# Design review: a minibinder against a phage gp6-like head-tail connector protein

The starting design was a helical minibinder of 93 residues, modelled with its first two helices against a largely helical face of the target, a phage gp6-like head-tail connector protein.

Starting design: SNNYVSIKDIIDILIQILKLVQEKVKNGEKLSRTIQRIIIYILRFLLESAIEEGASQDVVDYIKELIRLLKEDTPDLYKIIEIIIKAIKDLKN

Target: MTMPVTVAEAKMHLRVEDDLEDAYITGLIETATDYVESVGVASATPVAPAVRHAVLLLVAHFYENRSAAGEQPSNAIAFGVNALLAPHREATL

The predicted pose of the binder on its target:
């Protein structure tokens, strides 16, 4: 599985300076990537900027709300992710 | 490395924000603070993209004004809709 966001990028976004949570943050990136794929966007390389930001939005949400990790995102987060991913969604005919 | 979305993608994302705000107005609802913060995050990304992709100064100013309005505790949704529509029209020209 190609990771659209590095742990270093996620840590910069979260303002985390130490390495104590790297394994946890990696897991959050994987969860966020799975969600993006579940809504019909392939995690292709190179990663589109809007896809990267959608993953970062999810990672930040899960990091701040650790009990929500692995659950469906809130309606607000889902809106933000879907809005960013709009250019990448295929039309279903 | 391209960290920005195209003018066409900016339009697609603004349309998603427009649809959400129009739905809130139709239903007599307000934007939650979480939705406000998510839209501001998206608009900051769109602002950077608009500048880098050479959008007009009017579009740049519209996006800045949207961010300012959304920072208010109870944003004026009719004004936000008006400005999003103006930004989309200018981007299509």
């Amino acid at each position: 599985m190609t990771m659209p966001v590095t742990v270093a990028e996620a840590k910069m976004h979260l303002r985390v300076e130490d390495d104590l949570e790297d394994a946890y943050i990696t897991g959050l990136i994987e969860t966020a990537t799975d969600y993006v794929e579940s809504v019909g966007v392939a995690s292709a390389t190179p990663v589109a900027p809007a896809v990267r930001h959608a993953v970062l939005l999810l990672v930040a949400h899960f990091y701040e709300n650790r009990s929500a990790a692995g659950e469906q995102p809130s309606n607000a987060i889902a809106f933000g992710v879907n809005a960013l991913l709009a250019p990448h969604r295929e039309a279903t005919l | 490395s391209n960290n920005y979305v195209s003018i066409k993608d900016i339009i697609d994302i603004l349309i998603q924000i427009l649809k959400l705000v129009q739905e809130k107005v139709k239903n007599g609802e307000k934007l939650s603070r979480t939705i406000q913060r998510i839209i501001i995050y998206i608009l900051r990304f769109l602002l950077e993209s608009a500048i880098e992709e050479g959008a007009s100064q009017d579009v740049v100013d519209y996006i800045k004004e949207l961010i300012r309005l959304l920072k208010e505790d109870t944003p004026d949704l009719y004004k936000i809709i008006e400005i999003i529509i103006k930004a989309i029209k200018d981007l299509k020209n």

From the binder's first helix, Asp9, Ile13, Gln16 and Leu20 lay along a nonpolar strip formed by target Phe79, Ala83, Leu84, Ala86 and Pro87. The second helix ran from Thr34 and Ile35, against target Ala76, to Tyr41 and Phe45, against target His53. Binder Asn3 added a hydrogen bond to target Arg52. All structures and outcomes here were computed, and none was confirmed by experiment.

## Glutamine 16 to arginine and isoleucine 39 to phenylalanine

With these substitutions, predicted binding worsened sharply. Binder Gln16 had rested on target Ala83 and Ala86, and binder Ile39 on target Phe79. The variant could not be placed reliably. Larger side chains may have crowded this strip, but neither substitution was tested alone.

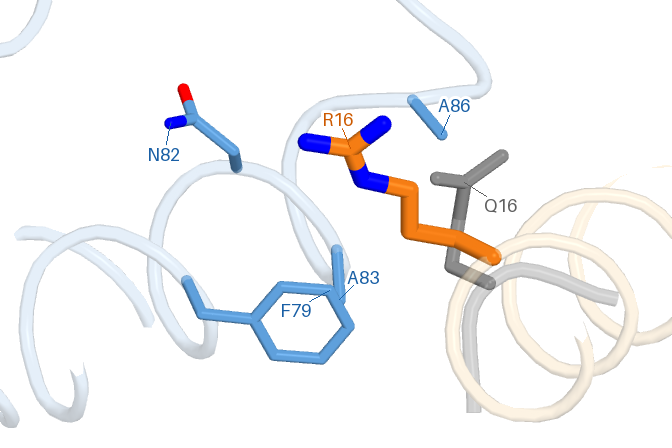
Glutamine 16 to arginine, with the old side chain gray, the new one orange, and target Phe79, Asn82, Ala83 and Ala86 blue. The close-ups each come from a single predicted structure, whose polar contacts are dashed; the description keeps to bonds found in a majority of the models.

## Glutamine 16 to phenylalanine and threonine 34 to phenylalanine

This variant's modelled grip was looser than the starting design's, and its position was uncertain. Both original residues had sat against target alanines, where the chains may have been too close to admit aromatic rings.

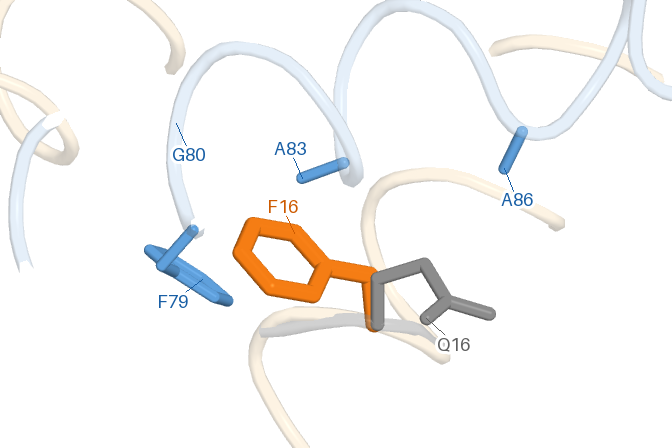
Glutamine 16 to phenylalanine, overlaid on the earlier design's pose, with target Phe79, Gly80, Ala83 and Ala86.

## Threonine 34 to glutamate and isoleucine 38 to valine

Predicted affinity turned out far higher, and both substitutions were carried forward. Binder Glu34 kept the contact with target Ala76 and added a hydrogen bond to target Ser74, plausibly because its longer side chain brought a carboxylate to the hydroxyl. Binder Val38 touched only target Ala76, whereas isoleucine had also reached Leu57 and Ile77. The gain could have come from the new bond, relief of crowding, or both.

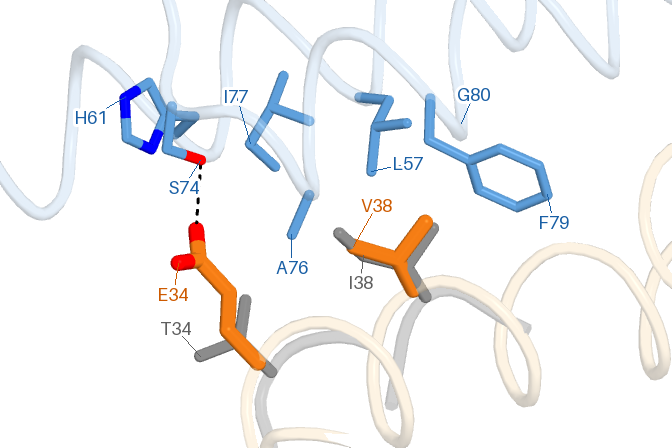
Threonine 34 to glutamate and isoleucine 38 to valine, with target Leu57, Ser74, Ala76 and Ile77.

## Asparagine 2 to histidine and tyrosine 41 to glutamine

The computed result was a loss of binding relative to the best design so far. Binder Tyr41 had lain against target His13, His53 and Leu57 and hydrogen-bonded to His53; glutamine only grazed the latter two. Binder His2 lost asparagine's faint contact with target Pro49 and Arg52. Removing the tyrosine's ring and hydroxyl seemed the likelier cause.

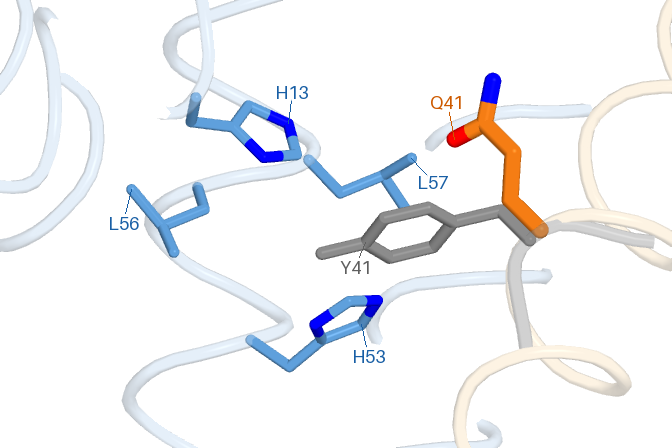
Tyrosine 41 to glutamine, with target His13, His53, Leu56 and Leu57.

## Tyrosine 4 to valine and glutamate 34 to phenylalanine

This pair made the binder much weaker in prediction. Binder Phe34 met target His61, Ala76 and Ile77 but gave up the hydrogen bond to Ser74, suggesting that extra nonpolar contact was a poor exchange. Binder residue 4 brushed target Pro49 before and after, although valine could still have contributed to the loss.

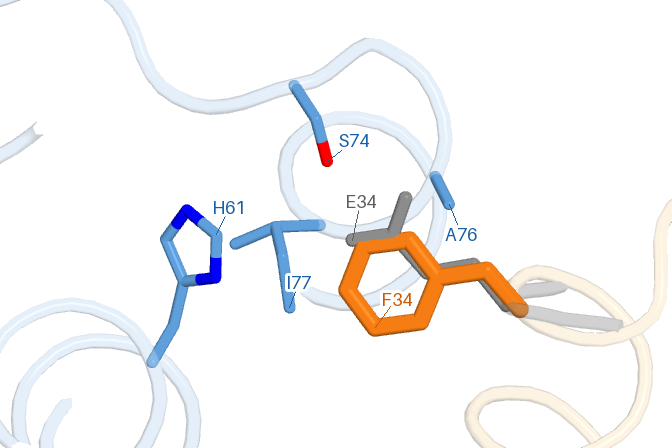
Glutamate 34 to phenylalanine, with target His61, Ser74, Ala76 and Ile77.

## Leucine 20 to lysine

This substitution in the first helix strongly disfavored predicted binding. Binder Leu20 had leaned on target Phe79, and the lysine variant found no dependable placement. A flexible, charged side chain was probably a poor cover for that ring.

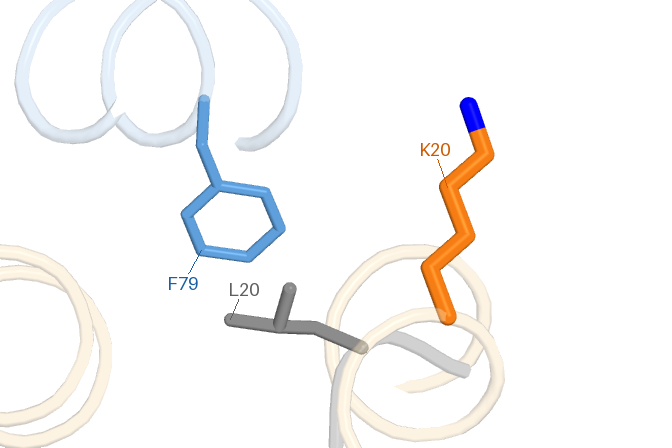
Leucine 20 to lysine, overlaid on the earlier design's pose, with target Phe79.

## Isoleucine 35 to methionine and tyrosine 41 to arginine

Modelled binding worsened with this pair. Binder Met35 retained isoleucine's contacts with target Ala76 and Phe79. Binder Arg41 stayed on target Leu57 and formed a salt bridge with target Glu64, but left both target histidines. Neither that bridge nor a new contact between binder Val38 and target Ile77 appeared to compensate for the tyrosine.

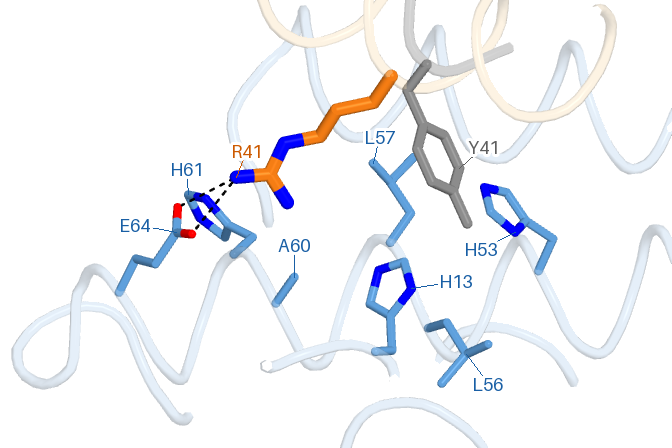
Tyrosine 41 to arginine, with target His13, His53, Leu57 and Glu64.

## Aspartate 12 to valine

The variant's predicted grip was tighter, and it became the best design so far. Binder Asp12 had touched only target Pro87, while valine covered Ala86 as well. Replacing a charge with a small hydrocarbon probably suited this nonpolar patch, even though binder Val5 drew back from target Ala50.

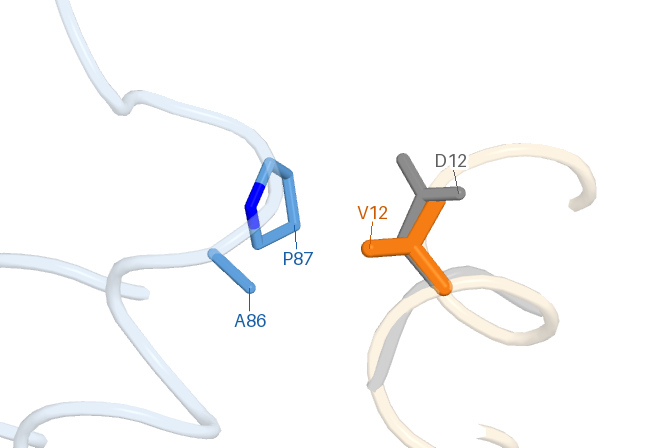
Aspartate 12 to valine, with target Ala86 and Pro87.

## Tyrosine 4 to phenylalanine and aspartate 9 to lysine

Computed affinity was essentially unchanged, and the pair was not kept. Binder residue 4 still skimmed target Pro49, and binder Lys9 rested on target Pro87 as aspartate had. That contact seemed indifferent to the sign of the charge.

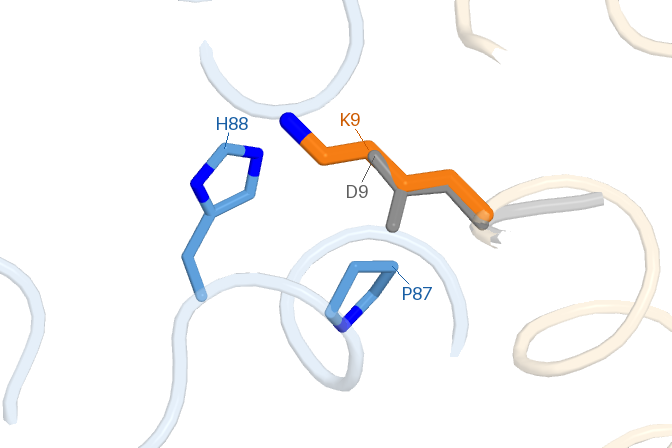
Aspartate 9 to lysine, with target Pro87 and His88.

## Tyrosine 4 to phenylalanine and glutamate 34 to phenylalanine

Predicted binding fell below that of the best design so far. Binder Phe34 again traded the hydrogen bond to target Ser74 for contacts with target His61 and Ile77. Binder Phe4 remained marginal at target Pro49 and had been tolerated in the preceding variant, which pointed to losing the glutamate as the cause.

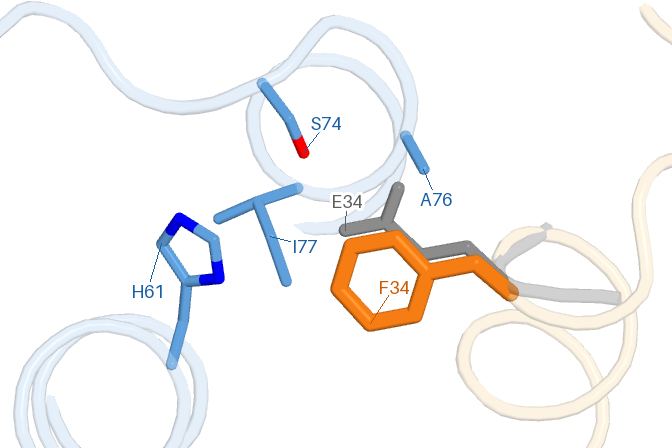
Glutamate 34 to phenylalanine, beside target His61, Ser74, Ala76 and Ile77.

## Asparagine 3 to leucine and aspartate 90 to glutamate

These substitutions left the binder about equally potent in prediction and were not retained. Binder Leu3 lost the hydrogen bond to target Arg52 and only brushed target Pro49, suggesting that the bond was dispensable. Binder residue 90, in the fourth helix, made no lasting target contact in either form.

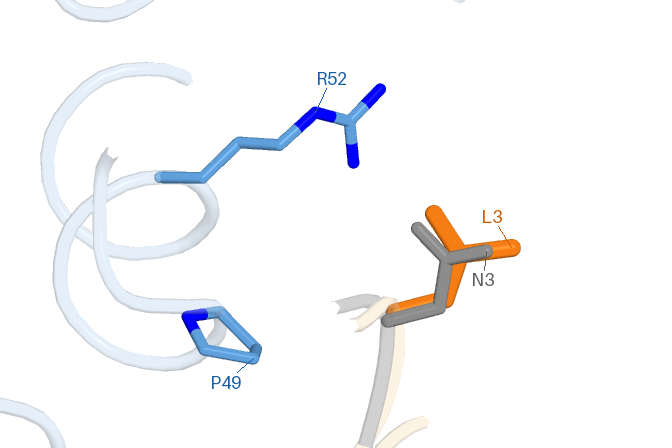
Asparagine 3 to leucine, with target Pro49 and Arg52.

## Leucine 20 to histidine and isoleucine 35 to arginine

Together these substitutions favored predicted binding, and both were carried forward. Binder His20 stayed on target Phe79 and binder Arg35 on target Ala76, while binder Val38 shifted from target Ala76 to Ile77. Unlike lysine, histidine offers a mostly neutral ring, which may have suited the phenylalanine. The contacts changed too little to explain the gain or assign it to either substitution.

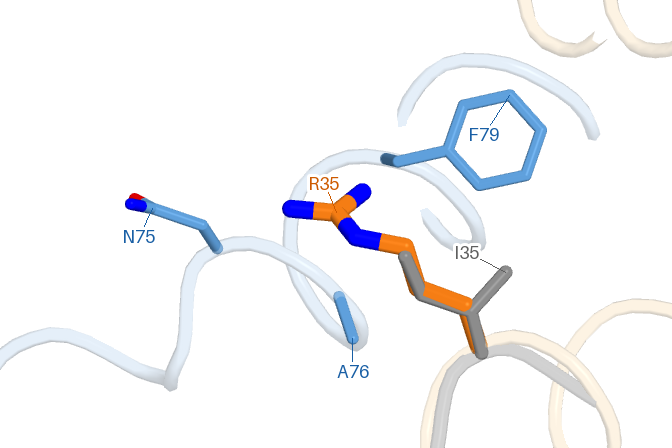
Isoleucine 35 to arginine, with target Asn75, Ala76 and Phe79.

## Lysine 8 to valine and isoleucine 42 to alanine

Here computed binding worsened. Binder Ile42 had covered target Gly80 and Leu84, whereas alanine scarcely reached Leu84 and probably left a gap over the glycine. Binder residue 8 had no consistent target contact either way. The loss came despite a new hydrogen bond from binder Tyr41 to the backbone of target His53.

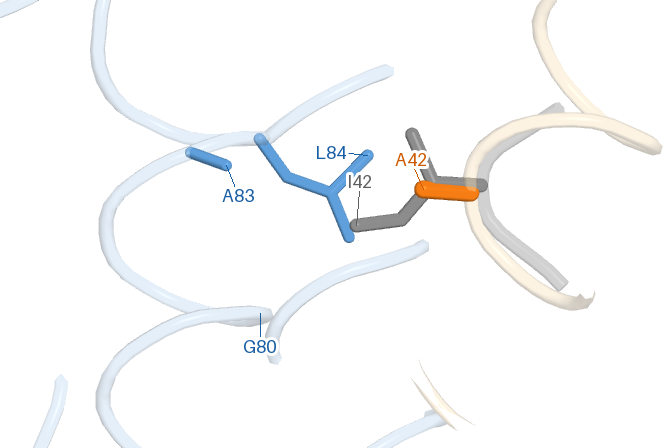
Isoleucine 42 to alanine, with target Gly80, Ala83 and Leu84.

## Valine 5 to proline

The proline variant was predicted to hold the target more loosely. Binder Val5's light contact with target Pro49 and Ala50 disappeared. So did a hydrogen bond from the backbone of binder Asn2 to target Arg52, and binder Val38's contact with target Ile77. Proline restricts the backbone and may have redirected the opening loop.

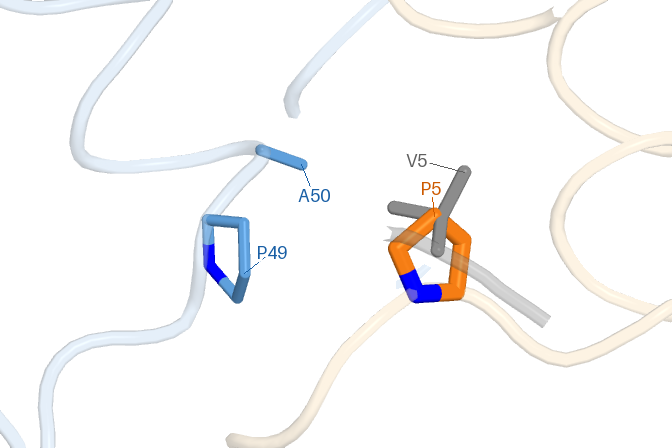
Valine 5 to proline, with target Pro49 and Ala50.

## Valine 12 to methionine

Expected affinity came out about the same, so valine stayed. Binder Met12 touched target Pro87 but no longer Ala86. This suggested that the earlier gain here owed more to replacing aspartate with a nonpolar side chain than to reaching the alanine.

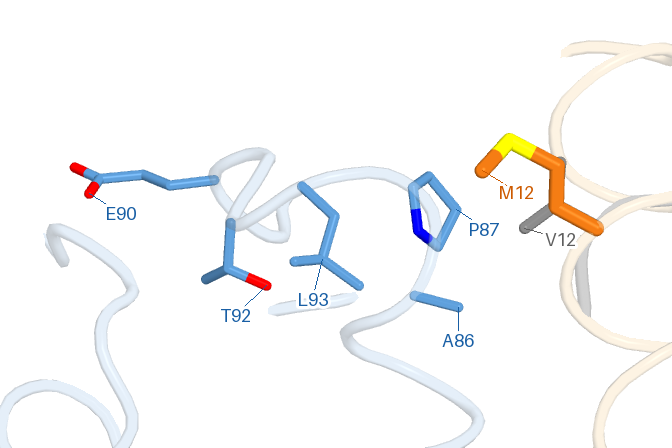
Valine 12 to methionine, with target Ala86, Pro87, Glu90, Thr92 and Leu93.

## Valine 5 to leucine and phenylalanine 45 to leucine

The result was a loss of modelled binding against the best design so far. Binder Phe45 had spanned target Pro49, Ala50, His53 and Leu84; leucine kept only His53. Binder Leu5 settled on target Ala50, but binder Ile13, Val38 and Tyr41 lost packing against target Ala83, Leu57 and His53, respectively. The ring may have helped seat both helices, though its effect was not isolated.

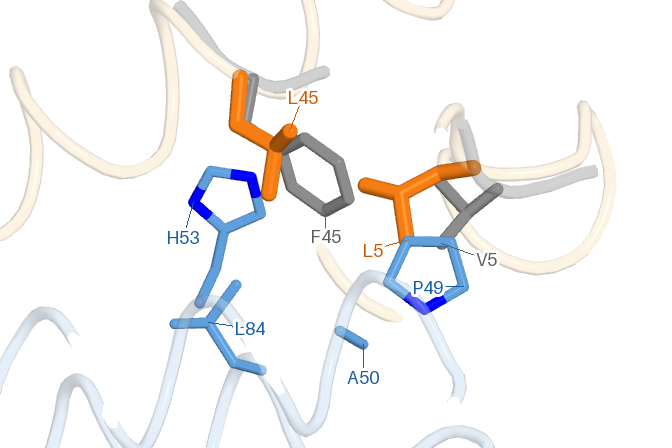
Valine 5 to leucine and phenylalanine 45 to leucine, with target Pro49, Ala50, His53 and Leu84.

## Arginine 35 to glutamate and glutamine 36 to arginine

This pair had a roughly neutral influence on predicted binding and was not adopted. Binder Glu35 lay against target Ala76 as arginine had, and binder residue 36 made no persistent target contact. Positive charge at position 35 therefore seemed unnecessary, unless the neighboring new arginine compensated.

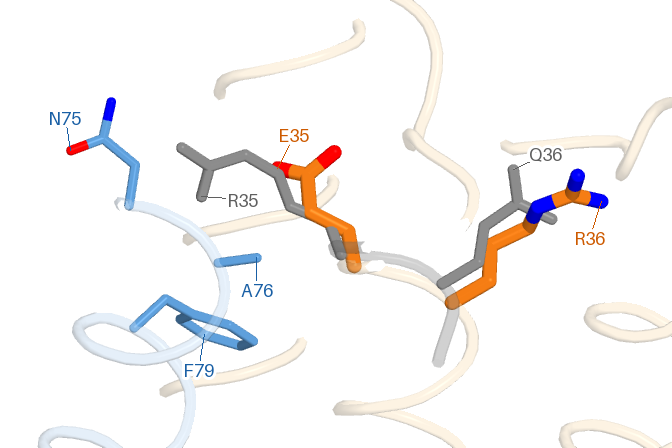
Arginine 35 to glutamate and glutamine 36 to arginine, with target Asn75, Ala76 and Phe79.

## The best design and what the target favored

The best design overall combined aspartate 12 to valine, leucine 20 to histidine, threonine 34 to glutamate, isoleucine 35 to arginine and isoleucine 38 to valine. Its interface was confidently modelled, and its predicted binding far exceeded the starting design's.

Final design: SNNYVSIKDIIVILIQILKHVQEKVKNGEKLSRERQRVIIYILRFLLESAIEEGASQDVVDYIKELIRLLKEDTPDLYKIIEIIIKAIKDLKN

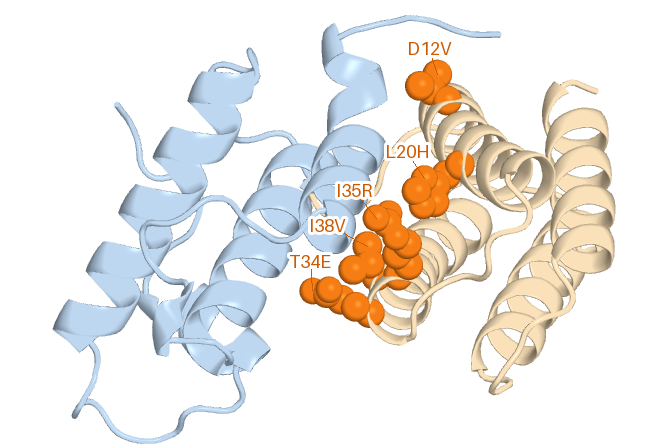
The whole final complex, with the target pale blue, the binder pale orange and the side chains that differ from the start as orange spheres.

On the binder's first helix, the predictions favored a nonpolar side chain at position 12 beside target Pro87, and histidine or leucine at position 20 against target Phe79. Binder Ile13, Gln16 and, from the second helix, Ile39 completed the cover of that strip.

Along the second helix, they favored glutamate at position 34, within hydrogen-bonding reach of target Ser74, together with a compact valine at 38. They also favored tyrosine at 41 against target His13 and His53, isoleucine's bulk at 42 over target Gly80 and Leu84, and phenylalanine at 45 spanning target Pro49, Ala50, His53 and Leu84. These preferences were inferred from paired substitutions. Binder positions 3, 9 and 35 appeared more permissive.

The predictions disfavored lysine at binder position 20 and proline at 5, each tested alone. They also went against variants that enlarged residues 16 and 39, put phenylalanine at 34, replaced the tyrosine at 41, or shrank residue 42 or 45.